# Fitting a nanobody to the acidic face of YbeY

How does a binder grip a surface that mixes negative charge with oily side chains? This site on the endoribonuclease YbeY has acidic residues on its strands and hydrophobic ones nearby. A binder has to cover the nonpolar surface without leaving carboxylates cut off from both water and polar partners.

Target sequence: MSFFIEKEVECNFNFDYEKVAEAVVSASLEHENFPYEAEVNLTLTDNEGIHAINKEYRQIDRPTDVLSFPMLSYETPGDFSFLSDENEDDFNPDTGEVMLGDIIISVDKVKEQAVEYGHSEKREFAFLITHSMLHLFGYDHMEADEAAVMEEHQRKILDALGITR

Starting nanobody: QVQLQESGGGLVQAGDSLRLSCTTSGSTSRLRIMGWFRQAPGEEREFGASIITESFIKYADSVKGRFTISRDNAKNTVYLQMNSLKAEDTAVYYCAAALSFTSGNIELYRYWGQGTQVTVSS

Computed backbone of the complex, before any changes:
Amino acid sequence: MSFFIEKEVECNFNFDYEKVAEAVVSASLEHENFPYEAEVNLTLTDNEGIHAINKEYRQIDRPTDVLSFPMLSYETPGDFSFLSDENEDDFNPDTGEVMLGDIIISVDKVKEQAVEYGHSEKREFAFLITHSMLHLFGYDHMEADEAAVMEEHQRKILDALGITR
Amino acid sequence: QVQLQESGGGLVQAGDSLRLSCTTSGSTSRLRIMGWFRQAPGEEREFGASIITESFIKYADSVKGRFTISRDNAKNTVYLQMNSLKAEDTAVYYCAAALSFTSGNIELYRYWGQGTQVTVSS
């Protein structure tokens, strides 16, 4: 696994956020039984930075807490059977890893939402990464049944890490 | 595949301005970041500037305030406007593109141009 973290802003968290991020990404891959080594990219920014990306790529002119940019196109969420030697464009030719995509998080939103929801910054941070990892695996929450499936996966991943409410 | 082609390099005097262009072609819809790197003789390739959007731009400290990166999506072109050029700006300038929003890691830039020489004489 290659996991890259870029900090666009100073991250004044009260926990080892780099270790937590790596643990959540690893647990999410294990939970889905992902069949290859993966590349995942995390960018930590603020409300201003994530606002600019949300506006450009989603045409939504406001900040958000997390953005997910999957590199893979799924017919069915969590079904990786389409990955093969014939789909070489999905693999990094230098490492042989599958490029899953990007996670972008506003550290401002992590802190704001931790206060708003009454959990730790660690719990909120881990939740946003888990949520985004499921999007990178092709899950969505536009419909109520999709949201329920996604929420159950999120709960199982966080429980496996001992990161609960 | 993605192809990058730089143009606009040359010989100029210290204090002059120069504008580099980088045109992209091929399967460009998955590109996230465009950037400019440079390599002086005997040095490693170093970051110069990168652009995700007009509101999300980064510069190396050595060029901040003198260089401006911009993008024309209609022309699939990224520009580097270089003002107040110094002898230490002499380098081969490379255009690069990444499939990731993570701009600080040169290893994530998958596509590279062949480079254009910029020489600044005193």

All structures and outcomes here come from computation, and none from experiment. Residues are numbered sequentially along each chain, not by an antibody convention.

At the start, F101 in the binder's CDR3 loop lies against target I53, Y57, F69, D102 and I104, while K58 in CDR2 forms salt bridges with target E6 and E8. Each step is compared with the baseline, the best design so far.

## CDR1 and the rim of the site

What does M34L do in CDR1? The ranking is essentially unchanged, so M34 stays. Neither side chain keeps contact with the target, and a new hydrogen bond from binder R30 to the backbone of target D89 brings no evident benefit.

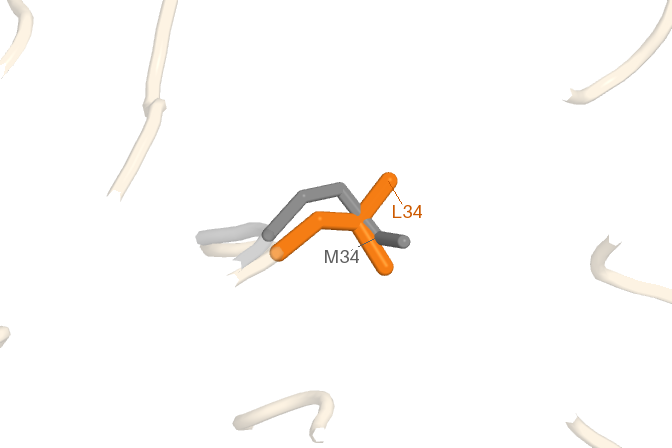
M34L, with the old side chain gray and the new one orange; target residues, blue in other close-ups, are too distant to appear. The close-ups each come from a single predicted structure, whose polar contacts are dashed; the description keeps to bonds found in a majority of the models.

What about R30Y in the same loop? It ranks lower and is dropped. R30 only grazes target M71, D89 and D90, and the variant cannot be placed reliably, so the contacts leave the loss unexplained.

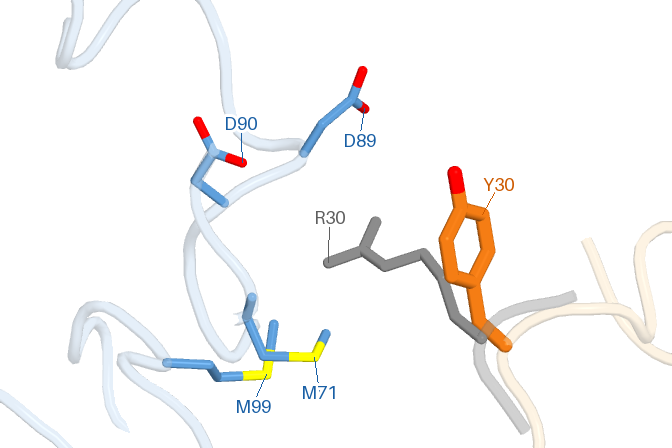
R30Y beside target M71, D89, D90 and M99.

## The helix and the acidic strand

How does CDR2 respond to S55P? The mutation is computed to be strongly unfavorable, and serine stays. S55 only brushes target A52, and the proline variant has no dependable pose. Proline restricts the backbone and removes its amide hydrogen, so a change in loop shape may be responsible.

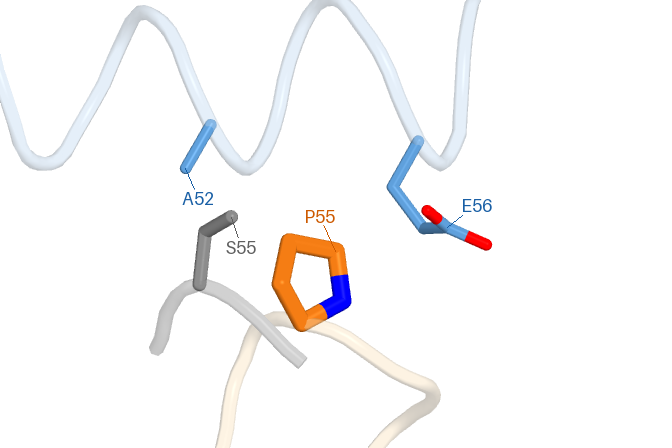
S55P near target A52 and E56.

What if CDR3 takes a longer polar side chain, through S103N? Predicted affinity is lower, and the baseline stands. Asparagine keeps the backbone hydrogen bond to target E6 but loses serine's side-chain bond to it. Binder G104 also loses its backbone bond to E6, which suggests that the loop sits less well against the strand.

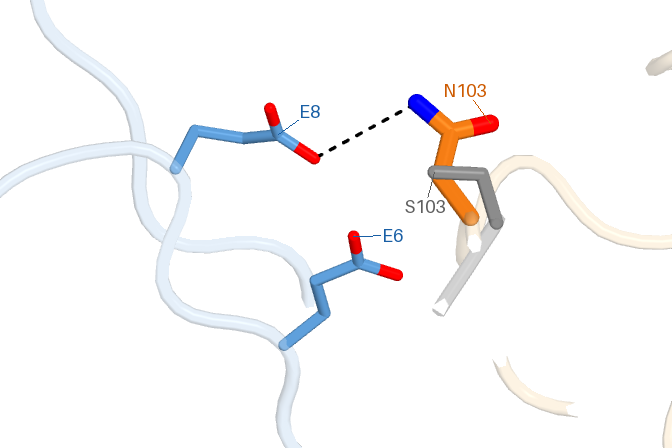
S103N beside target E6 and E8.

Does adding a hydroxyl in CDR2, with F56Y, matter? It ranks higher and becomes the baseline. The ring still rests on target E8, G49 and I53, but now also meets A52 and hydrogen-bonds to T45. Tyrosine plausibly suits this spot by covering the helix while reaching a polar partner beside it.

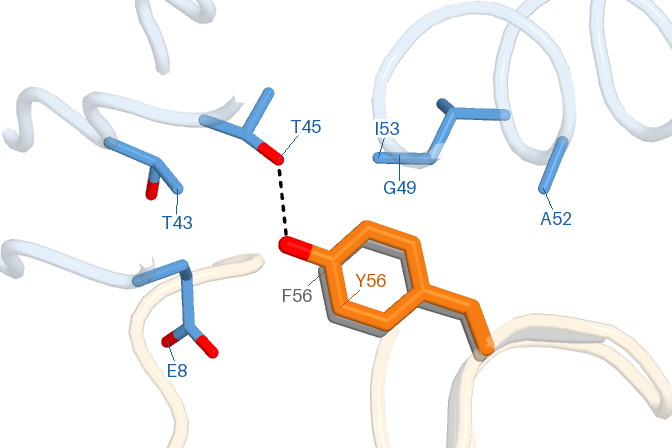
F56Y among target E8, T43, T45, G49, A52 and I53.

What comes of pairing K58R in CDR2 with S103V in CDR3? Predicted affinity hardly moves, and neither is kept. Arginine bridges only to target E8, where lysine reaches E6 as well. In this setting, serine and valine both merely skim those glutamates. Binder T102 also loses a hydrogen bond that it makes to target T43 in the baseline.

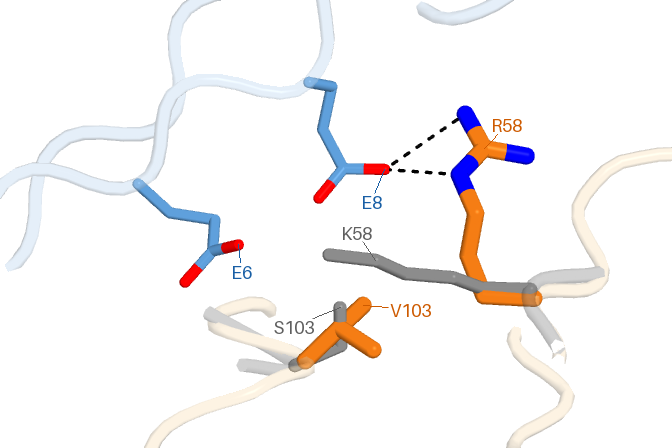
K58R and S103V with target E6 and E8.

## Around the hydrophobic patches

Suppose R30I in CDR1 comes with I52V in CDR2: what follows? The pair is computed to be unfavorable and is set aside. In this baseline, R30 leans on target M71 and hydrogen-bonds to its backbone, whereas isoleucine finds no lasting contact. The shorter V52 gives up a faint touch on target I53, and binder Y56 loses its bond to target T45. Either mutation could be responsible.

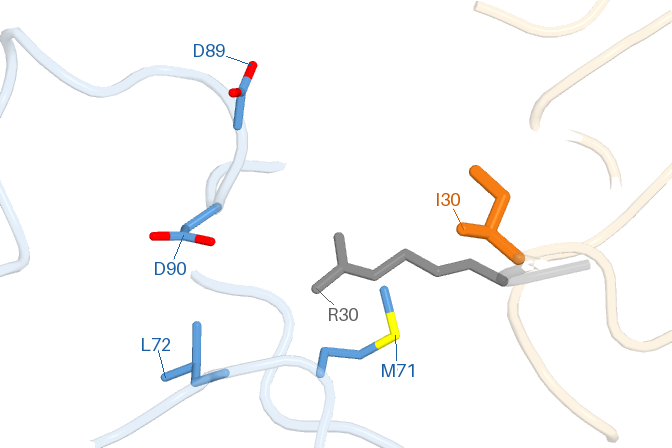
R30I near target M71, L72, D89 and D90.

And the reversal Y56F, together with L99S in CDR3? This ranks lower, so the baseline holds. Phenylalanine gives up target T45 and A52, while serine still touches target M71 and binder R110 gains contact with target N92. The result agrees with the earlier preference for tyrosine, although L99S may contribute.

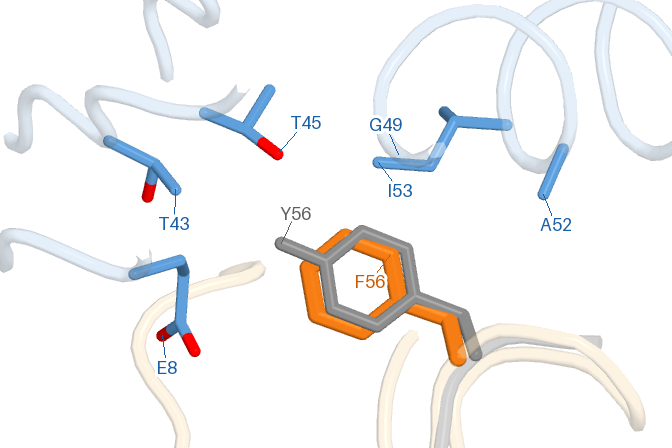
Y56F among target E8, T43, T45, G49, A52 and I53.

## CDR3 and its neighbors along the strands

What happens when R32I, K58H, T102H and G104K alter all three loops? The design ranks about level and is not adopted. I32 settles on target Y57, and H58 replaces lysine's salt bridges with a hydrogen bond and packing at target E8. H102 spreads over target F4, I5, E6, N41 and L42, bonding to the L42 backbone, while K104 keeps the backbone bond to E6. These gains may be offset as binder Y56 loses target T45 and A52, and binder N105 loses target F4.

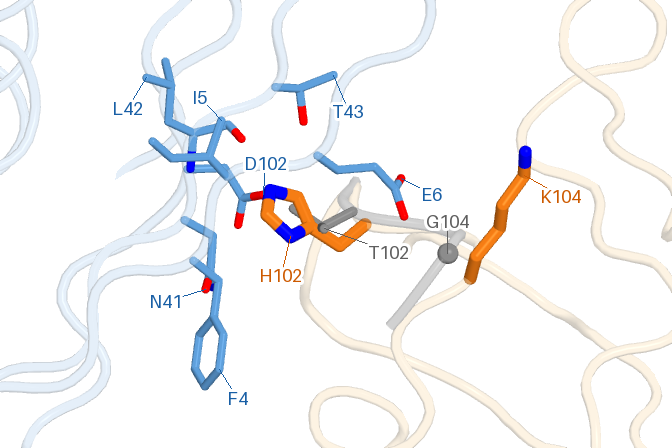
T102H and G104K with target F4, I5, E6, N41, L42, T43 and D102.

How does K58A fare alongside F101Y, S103E and R110H in CDR3? Predicted affinity is much lower, and all are discarded. With no trustworthy pose, any explanation is tentative. Alanine cannot make lysine's salt bridges, E103 would bring negative charge near target E6 and E8, and Y101 would add a hydroxyl to a largely hydrophobic patch.

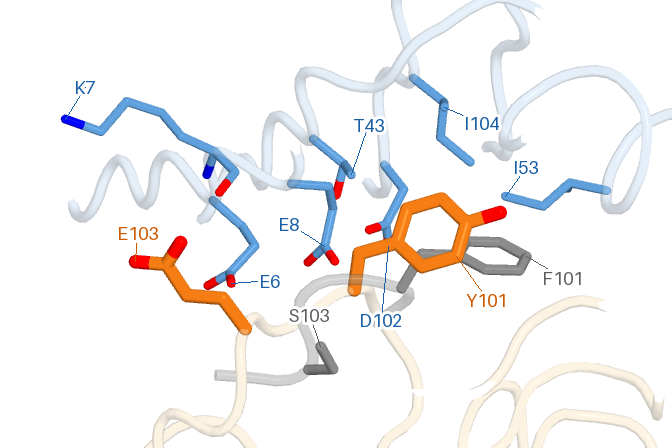
F101Y and S103E, laid onto the earlier design's pose, with target E6, K7, E8, T43, I53, D102 and I104.

What about S55L in CDR2 with L99R, T102I and G104R in CDR3? The set is computed to be favorable and becomes the baseline. L55, like serine, scarcely meets target A52. R99 reaches target M99 as well as M71, and I102 trades threonine's bond to target T43 for packing across F4, E6 and N41. R104 keeps the backbone bond to E6 and now lies against that residue too.

Broader packing and positive charge near an acidic surface may both help, though no single mutation can be credited. The gain comes even though binder Y56, K58 and N105 lose their links to target T45, E6 and F4, respectively.

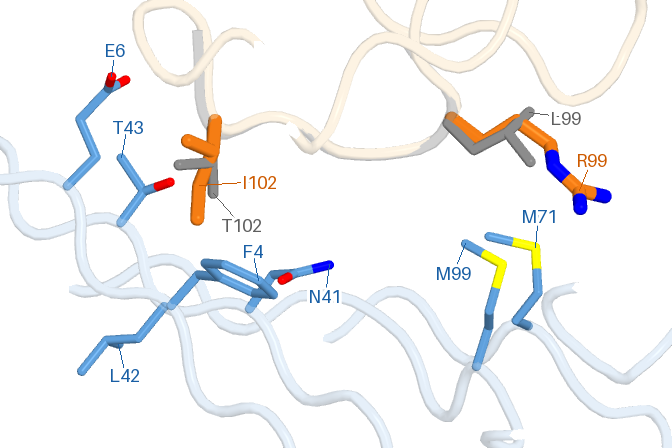
T102I and L99R with target F4, E6, N41, L42, T43, M71 and M99.

What does another CDR3 arginine, S100R, do? It ranks far lower, and serine stays. S100 hydrogen-bonds to target N41 and D102, whereas the variant has no reliable placement. Arginine is probably too large here, despite the acidic neighbor.

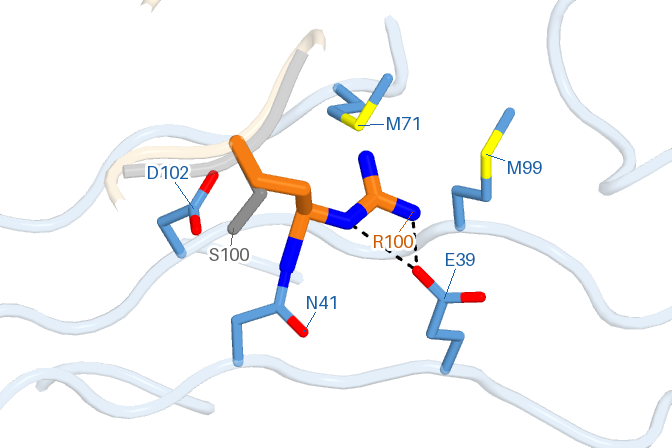
S100R near target E39, N41, M71, M99 and D102.

How does histidine fare on its own, as I102H? It is computed to be strongly unfavorable, so I102 remains. Histidine adds contact with target I5 and L42, and hydrogen-bonds to T43 and the L42 backbone. However, binder S100 loses its bond to target N41, S103 its side-chain bond to target E6, and R104 its packing on E6. The ring seems to gain contacts at its neighbors' expense, which could also explain why the earlier set containing H102 brings no improvement.

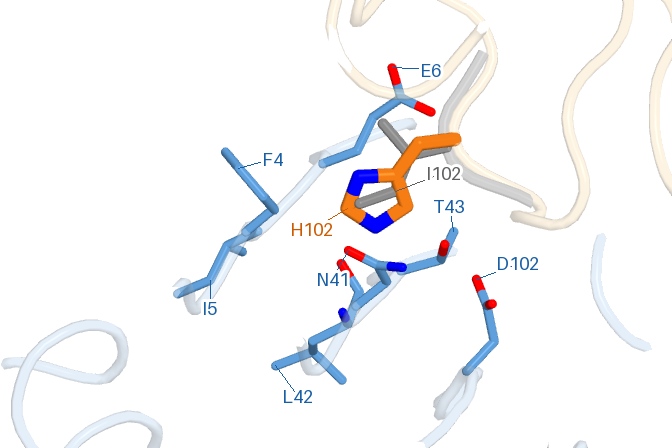
I102H with target F4, I5, E6, N41, L42, T43 and D102.

## The flanking loops and charged edges

What follows from R32G in CDR1, L55I in CDR2, and E107Y and R110Y in CDR3? The design ranks far lower and is dropped. G32 makes a backbone bond to target Y57, I55 rests on target A52, and Y107 is only just within reach of target D94. Y110 exchanges a salt bridge with target E39 for hydrogen bonds to E39 and N92 and packing on N92 and M99. Binder N73 gains a bond to target E56.

Meanwhile, binder I102 loses target F4, and R104 loses both its backbone bond and its packing at target E6. The lost salt bridge and strand contacts may outweigh the peripheral gains.

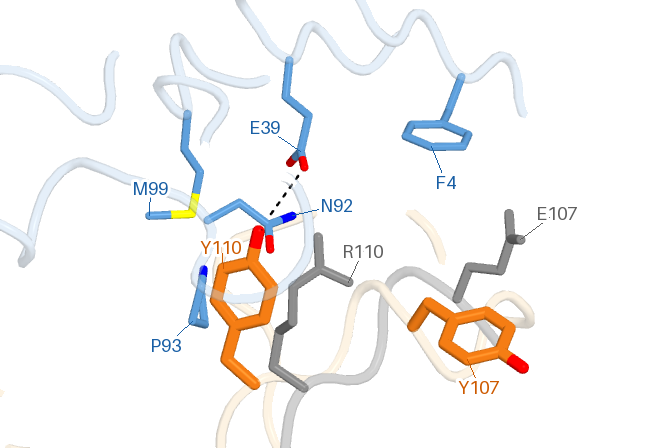
R110Y and E107Y with target F4, E39, N92, P93 and M99.

What do K58R and S103V do on the present baseline? Predicted affinity is higher, and both are kept. R58 retains the salt bridge to target E8 and adds packing against it. V103 keeps the backbone bond to target E6 without serine's side-chain bond, while binder R30 loses its packing on target M71 and S100 its bond to target N41.

The same pair makes no difference earlier, so context matters. Perhaps it costs less now, since K58 has no bridge to E6 left to lose.

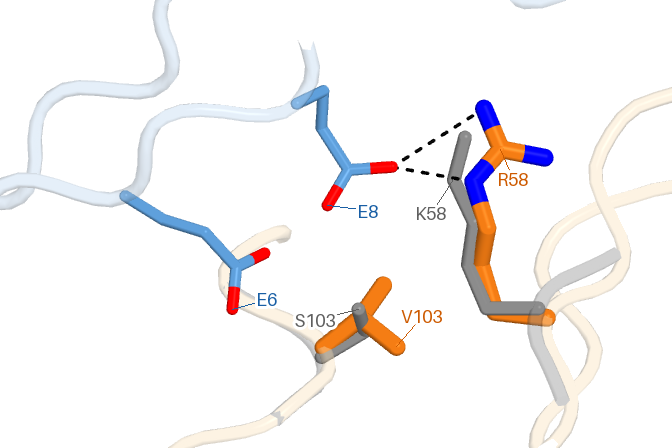
S103V and K58R beside target E6 and E8.

## The whole interface

The best design carries S55L, F56Y, K58R, L99R, T102I, S103V and G104R. It ranks far above the start, and its interface is predicted with confidence.

Final sequence: QVQLQESGGGLVQAGDSLRLSCTTSGSTSRLRIMGWFRQAPGEEREFGASIITELYIRYADSVKGRFTISRDNAKNTVYLQMNSLKAEDTAVYYCAAARSFIVRNIELYRYWGQGTQVTVSS

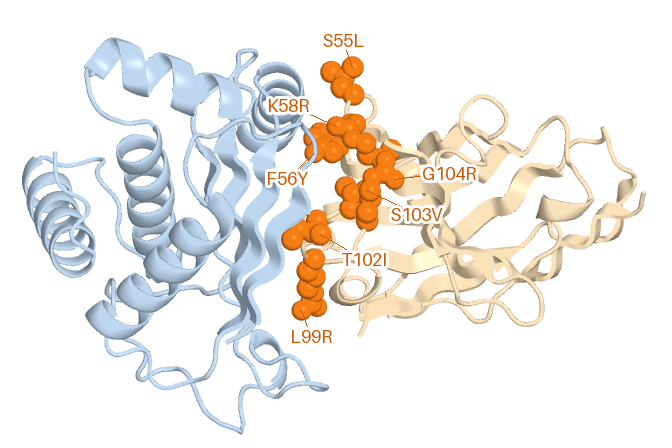
The final complex, with the target pale blue, the binder pale orange and side chains that differ from the start as orange spheres.

What, then, does YbeY want from a binder? The predictions favor keeping F101 on the hydrophobic patch around target I53, Y57 and F69, with a small polar S100 bonding to target D102. They prefer tyrosine to phenylalanine at binder position 56, against the helix, although its bond to target T45 does not persist.

Along the strands, the favored design packs a branched hydrophobic residue at binder position 102 and holds target E6 through the backbone of positions 103 and 104. Binder R58, R110 and framework R71 pair with target E8, E39 and E56, respectively, while R99 rests on target M71. Apart from F56Y, the retained mutations are supported only in combination.

The predictions argue against tyrosine at binder position 30, proline at 55, arginine at 100, histidine in place of I102, and asparagine at 103. More broadly, they favor preserving the fit of CDR3 along the strands over adding contacts that disturb it.